The target was a histone acetyltransferase.

Target sequence: MKSFLMDLYQIRPSQLYLDQEKIERLKGAFDPLNVRFNAPLPIKKNGGEAFLTDGHTRAFLYSEAKISVIPVYWDTDDLDMDLYQTCLEWCRKEQVIFIDDLKDRILPHEQFEKQWIERCARAVKGED

Starting binder sequence: NARGMTPKEAEDRAVAKARRIREYLRAQGVLSEAEVEEVVDQAIRRLAENFNVPYERVKALVNQ

Folding the sequences together gives this model.
Amino acid sequence: MKSFLMDLYQIRPSQLYLDQEKIERLKGAFDPLNVRFNAPLPIKKNGGEAFLTDGHTRAFLYSEAKISVIPVYWDTDDLDMDLYQTCLEWCRKEQVIFIDDLKDRILPHEQFEKQWIERCARAVKGED
Amino acid sequence: NARGMTPKEAEDRAVAKARRIREYLRAQGVLSEAEVEEVVDQAIRRLAENFNVPYERVKALVNQ
């Protein structure tokens, strides 16, 4: 797997919310200034645009630290692309266009579980 | 529109965001000016699509 550098503003988020609990935990374990040595973030391509498949909290911490050129890699996992298409459309409709648009979408853990995790679970079942 | 914004409000938000992105990228000092403008142009296209405003209008205002 080969990593490369990409500008954060070229990458779409695929998540409407961030978990406050995960932010607090990662602030103690992840240094966004250590770009060169940090593990790369997973991206996939959708309609000519790159989007994050995971690592939204780390991407957000990069943005908060004013770091825009970050390490990424092409995620080759066999993911539920119907779910990601749905998530990307939700982001589009709610004007979550770039990672820094999540700054006002940080939820306490229990609320994140209800508003994001359970929402995604319903979408997988076709119930949303 | 479906977002509850007037066309003028949507345009203003798209322009403001694109200008903030340019300022942010320039402050990084990592990208060349040409690279900054390429990323900003991509951002303008994405903003225009998401806010349902004409790309050429947003681009013109951002480049004033």
């Amino acid at each position: 797997m080969k990593s490369f550098l990409m500008d954060l503003y070229q990458i779409r988020p695929s998540q409407l919310y961030l978990d406050q609990e995960k932010i607090e935990r990662l602030k103690g374990a992840f240094d966004p200034l250590n770009v060169r040595f940090n593990a790369p973030l997973p991206i996939k391509k959708n309609g000519g645009e790159a989007f994050l498949t995971d690592g939204h909290t780390r991407a957000f911490l990069y943005s908060e630290a004013k770091i825009s050129v970050i390490p990424v890699y092409w995620d080759t996992d066999d993911l539920d692309m119907d779910l990601y298409q749905t998530c990307l459309e939700w982001c589009r409709k709610e004007q979550v266009i770039f990672i820094d648009d999540l700054k006002d979408r940080i939820l306490p853990h229990e609320q994140f579980e209800k508003q994001w995790i359970e929402r995604c679970a319903r979408a997988v079942k076709g119930e949303d | 529109n479906a977002r509850g914004m007037t066309p003028k409000e949507a345009e203003d938000r798209a322009v403001a965001k694109a200008r903030r992105i340019r300022e942010y990228l320039r402050a990084q000092g990592v990208l060349s000016e040409a690279e900054v403008e390429e990323v900003v142009d991509q951002a303008i296209r994405r903003l225009a699509e998401n806010f349902n405003v004409p790309y050429e209008r947003v681009k013109a205002l951002v480049n004033q």

All structures and effects on binding were computed, and none was measured.

## Candidate 1

Y24F+Q28K+A43I+L47F was computed to be strongly unfavorable. In the starting binder, Y24 and Q28 had hydrogen-bonded to the target backbone along K66–S68, while A43 and L47 lay against target F98. The variant could not be placed reliably, and no single change could be blamed.

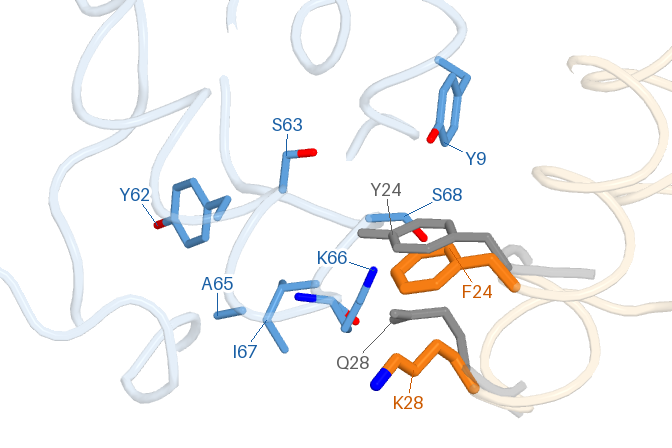
Y24F and Q28K overlaid on the earlier pose near target Y9 and K66–S68, with old side chains gray, new ones orange and target residues blue. Throughout, dashed lines are the polar contacts of just the one model drawn; the text follows the consensus of the predictions, so the two can differ.

## Candidate 2

L31K, in the binder's loop, was computed to be favorable and entered the working design. Leucine had touched target V69, whereas lysine formed a salt bridge with target D7. The charge pair probably outweighed the lost contacts, which included a hydrogen bond from binder R46 to the backbone of target Y9.

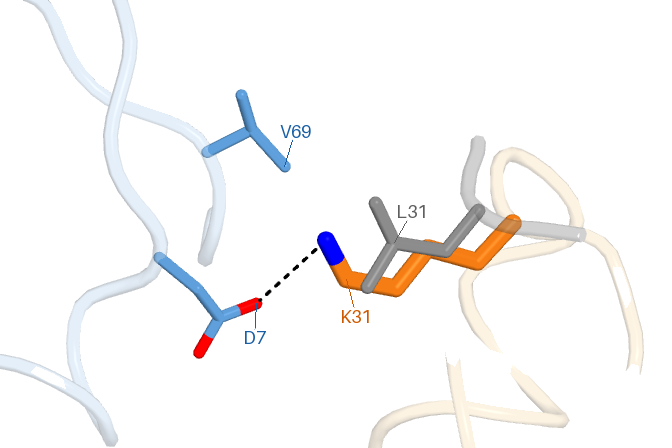
L31K beside target D7 and V69.

## Candidate 3

Together, Y24R+V30L+K31L+N50Q were predicted to be highly unfavorable. They removed the binder's ring against target Y9, K66 and S68, along with the salt bridge to target D7. Either loss may have mattered, but no dependable model of the complex emerged.

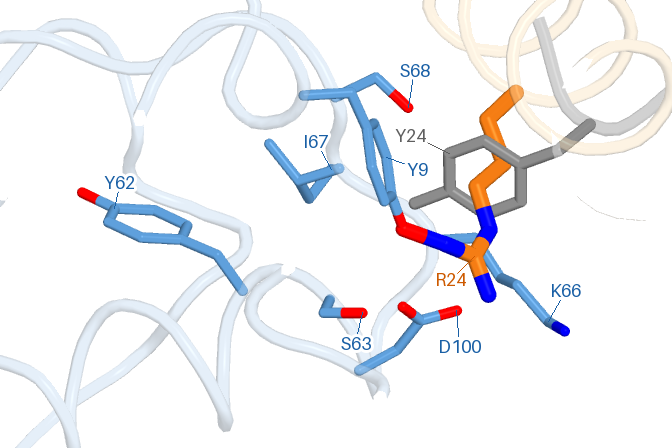
Y24R near target Y9 and K66–S68.

## Candidate 4

The prediction for N50A, in the binder's second helix, was favorable, and the change was kept. Asparagine had hydrogen-bonded to target R92 and Q95. Alanine gave up R92 but still touched target I97 and made a backbone hydrogen bond to Q95. Binder L47 now reached target I97, and binder E49 reached target R92, suggesting that the smaller side chain let the helix settle closer.

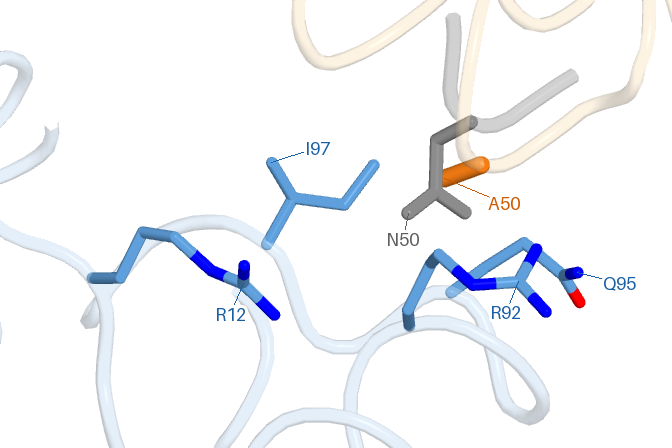
N50A among target R92, Q95 and I97.

## Candidate 5

R13Y was computed to be neutral and was not adopted. Arginine, in the binder's first helix, had no consistent partner, and tyrosine only grazed target D101. New contacts from binder A2 and R3 to target E94 and Q95 brought no evident advantage.

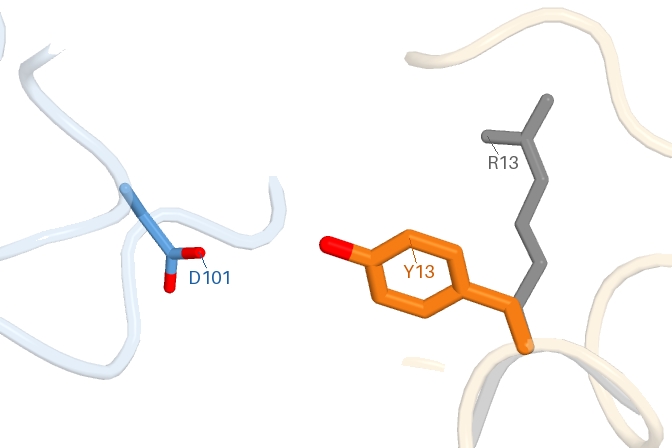
R13Y near target D101.

## Candidate 6

F51R came out as strongly unfavorable in the calculation. The binder's phenylalanine had rested on target Q95 and I97, while arginine offered only a hydrogen bond to Q95. Binder R46, L47 and E49 each lost a contact too, so the ring probably helped seat the second helix.

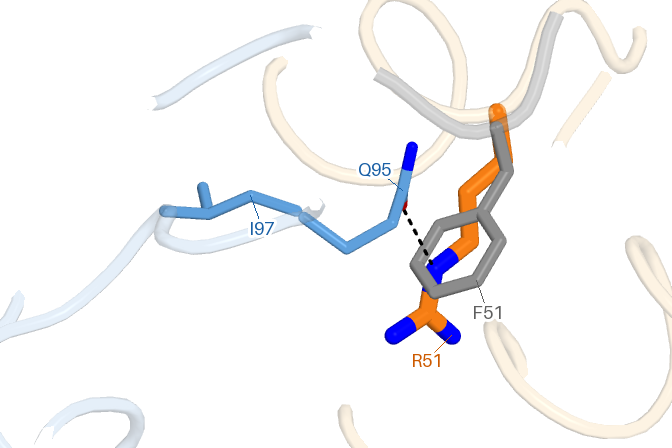
F51R beside target Q95 and I97.

## Candidate 7

For K17E+A43Q+L47G+E49P, the computed effect was very unfavorable, and no reliable pose was found. Binder K17 had paired with target D100 and D101, which glutamate would be expected to repel. Glycine and proline could also have destabilized the second helix, though these effects were not separated.

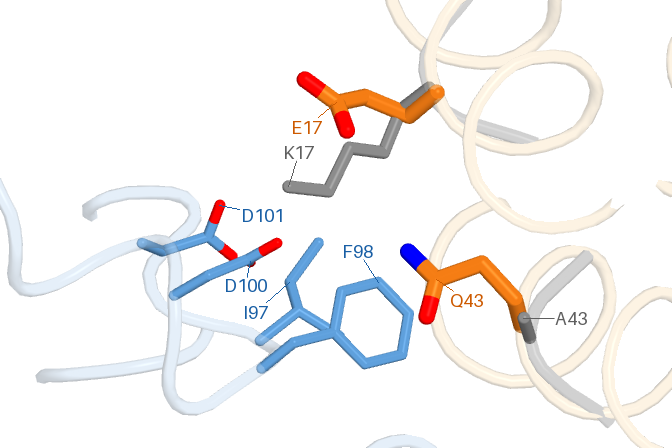
K17E and A43Q overlaid on the earlier pose near target I97, F98, D100 and D101.

## Candidate 8

A43R alone was computed to be strongly unfavorable. The binder's alanine had sat against target F98, and the variant had no well-defined bound position. A long, charged side chain probably could not fit where a methyl group met the aromatic ring.

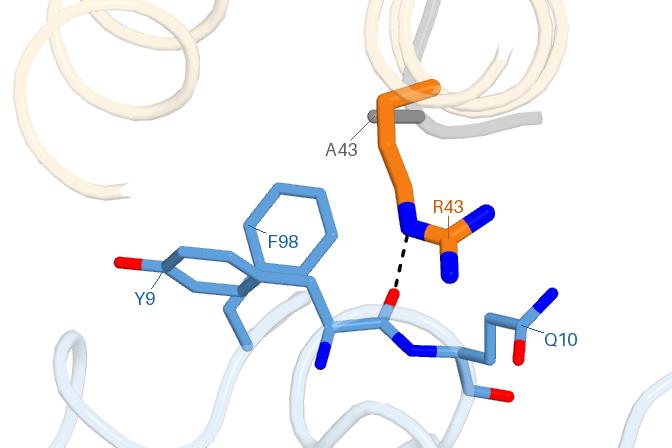
A43R near target Y9, Q10 and F98.

## Candidate 9

With R46K, the predicted effect was neutral, leaving the working design unchanged. The binder's arginine had hydrogen-bonded to the backbone of target Y9 and Q10 and formed a salt bridge with target E49. Lysine lost these bonds but lay along target R12, E49, I97 and F98, suggesting that packing could compensate.

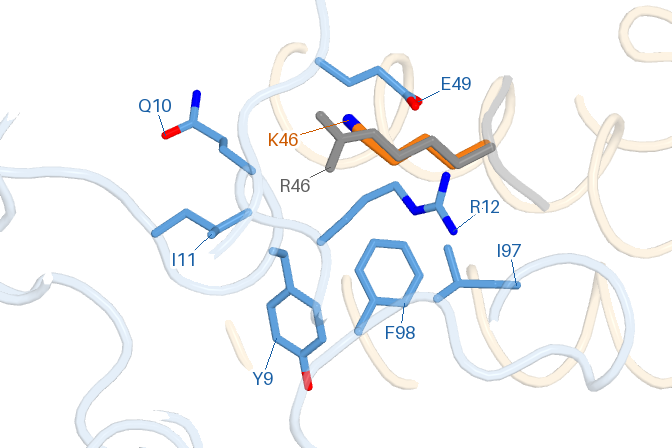
R46K among target Y9, Q10, R12, E49, I97 and F98.

## Candidate 10

R46M was also computed to be neutral and was set aside. Methionine replaced the arginine's polar bonds with packing against target Q10, R12 and F98. Binder position 46 therefore appeared not to need a positive charge.

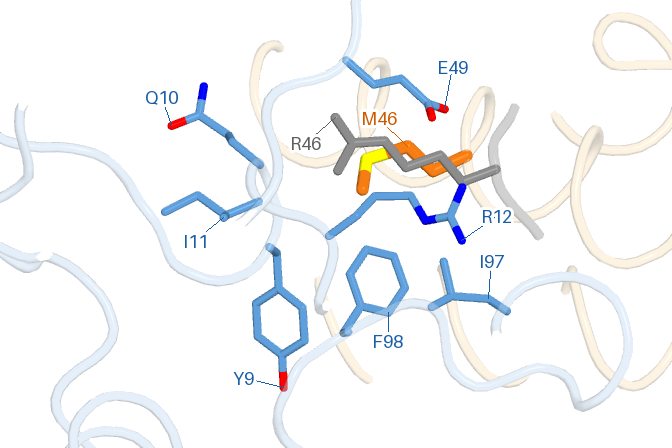
R46M among target Q10, R12, E49 and F98.

## Candidate 11

The combination R46L+L47V+A50L+F51Y was modelled as highly unfavorable. All four original binder residues had touched target I97, so reshaping them at once may have spoiled the helix's fit. Without a trustworthy pose, the cause remained uncertain.

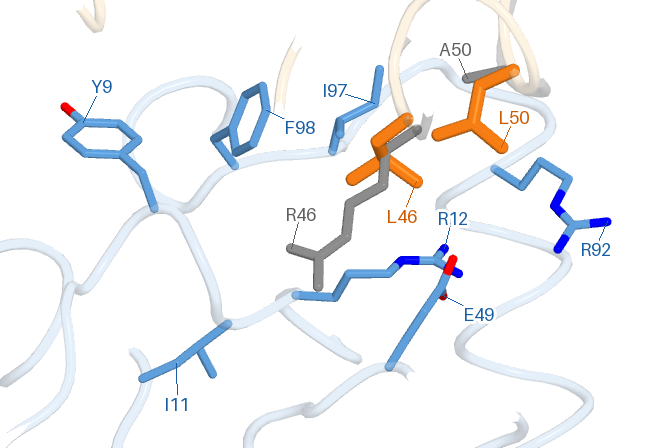
R46L and A50L near target R12, R92, I97 and F98.

## Candidate 12

F51A was computed to be unfavorable. Unlike the ring, alanine missed target I97 and scarcely reached target Q95, and binder L47 also lost its contact with I97. This site seemed to need a large nonpolar surface.

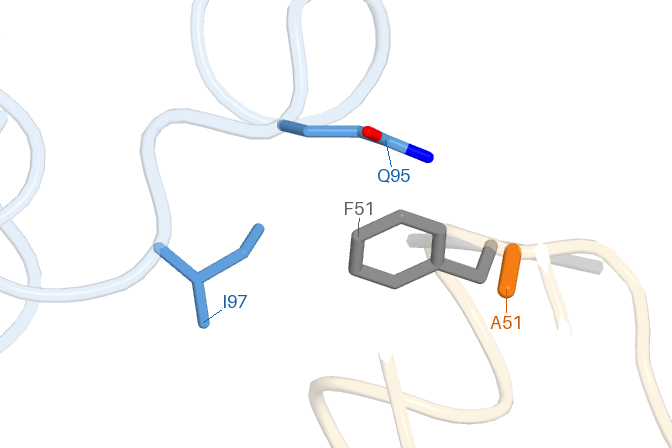
F51A beside target Q95 and I97.

## Candidate 13

R13Y+Y24F gave a favorable prediction, and both changes joined the working design. Binder F24 kept the ring contacts with target Y9, K66 and S68 while losing tyrosine's hydrogen bond to the K66 backbone. Binder Y13 again brushed target D101, and the N-terminal contacts of candidate 5 returned. Since R13Y alone had been neutral, the gain probably came from Y24F or from the pairing, although the contacts did not explain it.

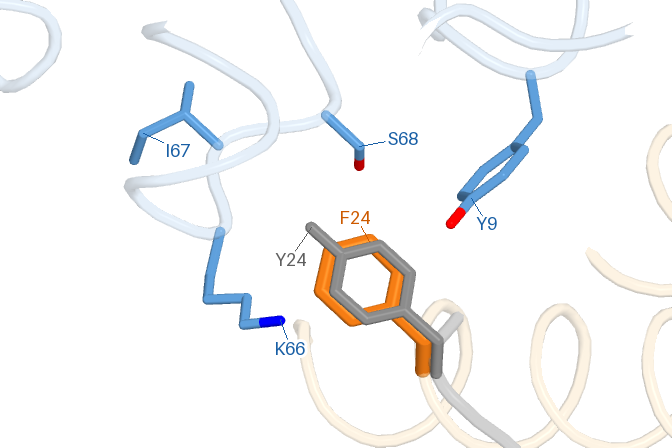
Y24F against target Y9 and K66–S68.

## Candidate 14

Q28E+K31L+R46I+E49R was computed to be favorable and was carried forward whole. Binder Q28 had only skimmed the target, whereas E28 packed against target I67 and S68 and hydrogen-bonded to S68, despite the nearby negative charge of target D7. Binder L31 traded the D7 salt bridge for its original contact with target V69.

On the second helix, I46 lost arginine's polar bonds and packed against target Q10, R12, E49 and F98. Binder residue 49, previously against target R92, now supplied the salt bridge to target E49. Packing and charge pairing thus seemed to be shared between two positions, though this candidate alone could not apportion the gain.

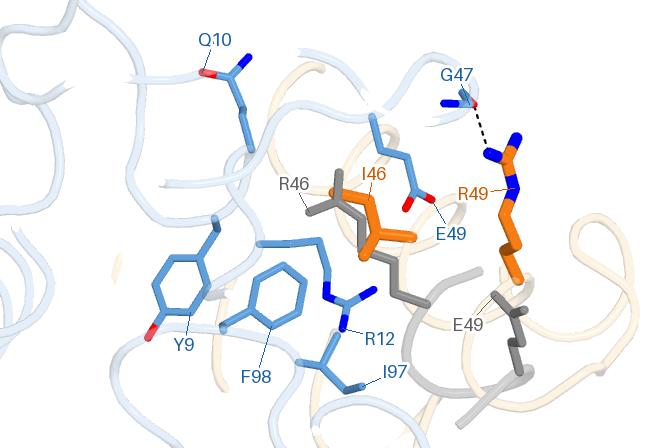
R46I and E49R near target Q10, R12, E49 and F98.

## Candidate 15

R49A was predicted to be strongly unfavorable. Alanine could not keep the salt bridge to target E49, and the binder no longer had a reliable pose. The bridge probably mattered in this particular design, although candidate 10 had tolerated having none to that residue.

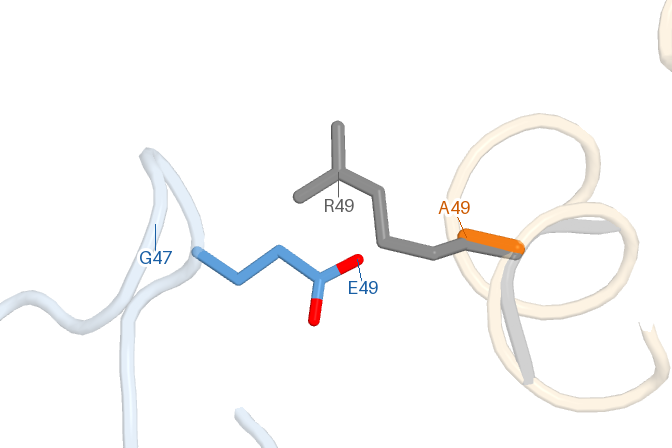
R49A overlaid on the earlier pose near target G47 and E49.

## Candidate 16

The reversion E28Q was computed to be unfavorable. Glutamine still hydrogen-bonded to target S68 and added a bond to the target K66 backbone, but lost the S68 backbone bond and the packing on I67 and S68. Glutamate's closer fit apparently outweighed any repulsion from target D7.

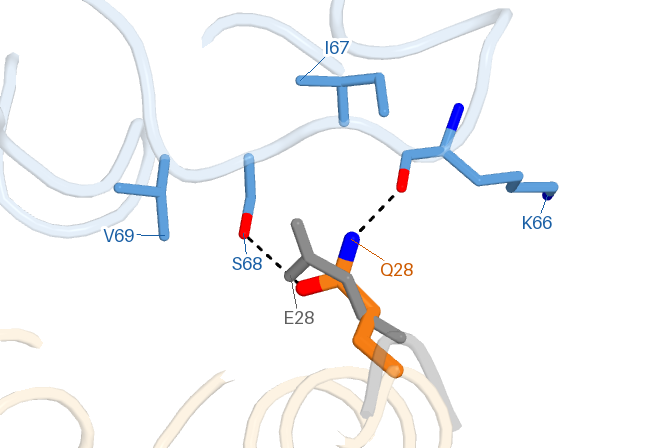
E28Q beside target K66–V69.

## Candidate 17

For F51L, the computed result was strongly unfavorable. Binder F51 had covered target Q95 and I97, and the leucine variant could not be positioned with confidence. Taken with the arginine and alanine variants, this suggested that the ring's size and flat shape mattered beyond hydrophobicity.

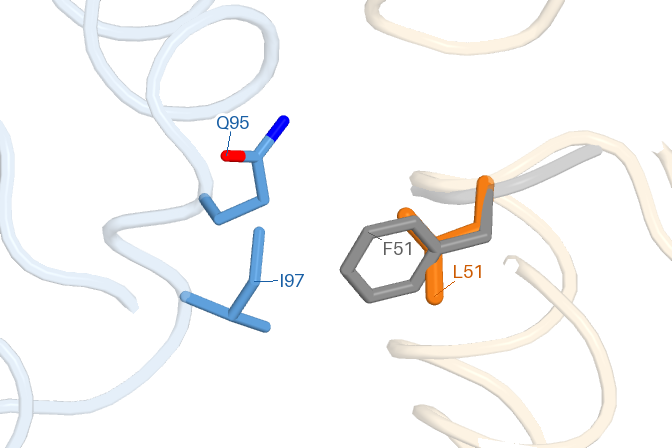
F51L overlaid on the earlier pose beside target Q95 and I97.

## Final design and target preferences

Candidate 14 was the best design overall and was computed to be far more favorable than the start. It carried R13Y+Y24F+Q28E+R46I+E49R+N50A, with position 31 back at leucine.

Final binder sequence: NARGMTPKEAEDYAVAKARRIREFLRAEGVLSEAEVEEVVDQAIRILARAFNVPYERVKALVNQ

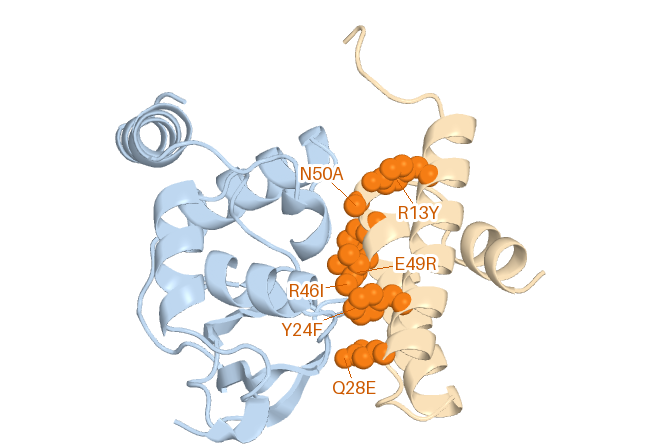
The final complex, with the target pale blue, the binder pale orange and side chains that differ from the start as orange spheres.

The predictions favored a largely nonpolar binder face over target I97 and F98: phenylalanine at 51, small alanines at 43 and 50, and the retained I21 and L47. Position 46 accepted several side chains with enough aliphatic surface, charged or not. Around this core, the preferred binder placed phenylalanine 24 against target Y9, glutamate 28 at target S68, lysine 17 by target D100 and D101 and, alongside I46, arginine 49 opposite target E49. Binder positions 17 and 47 were never changed alone and 21 was never changed, so their roles were inferred from contacts. The predictions argued against replacing the binder's F51 ring, putting a bulky charged residue at 43, or removing E28 or R49 from the final arrangement.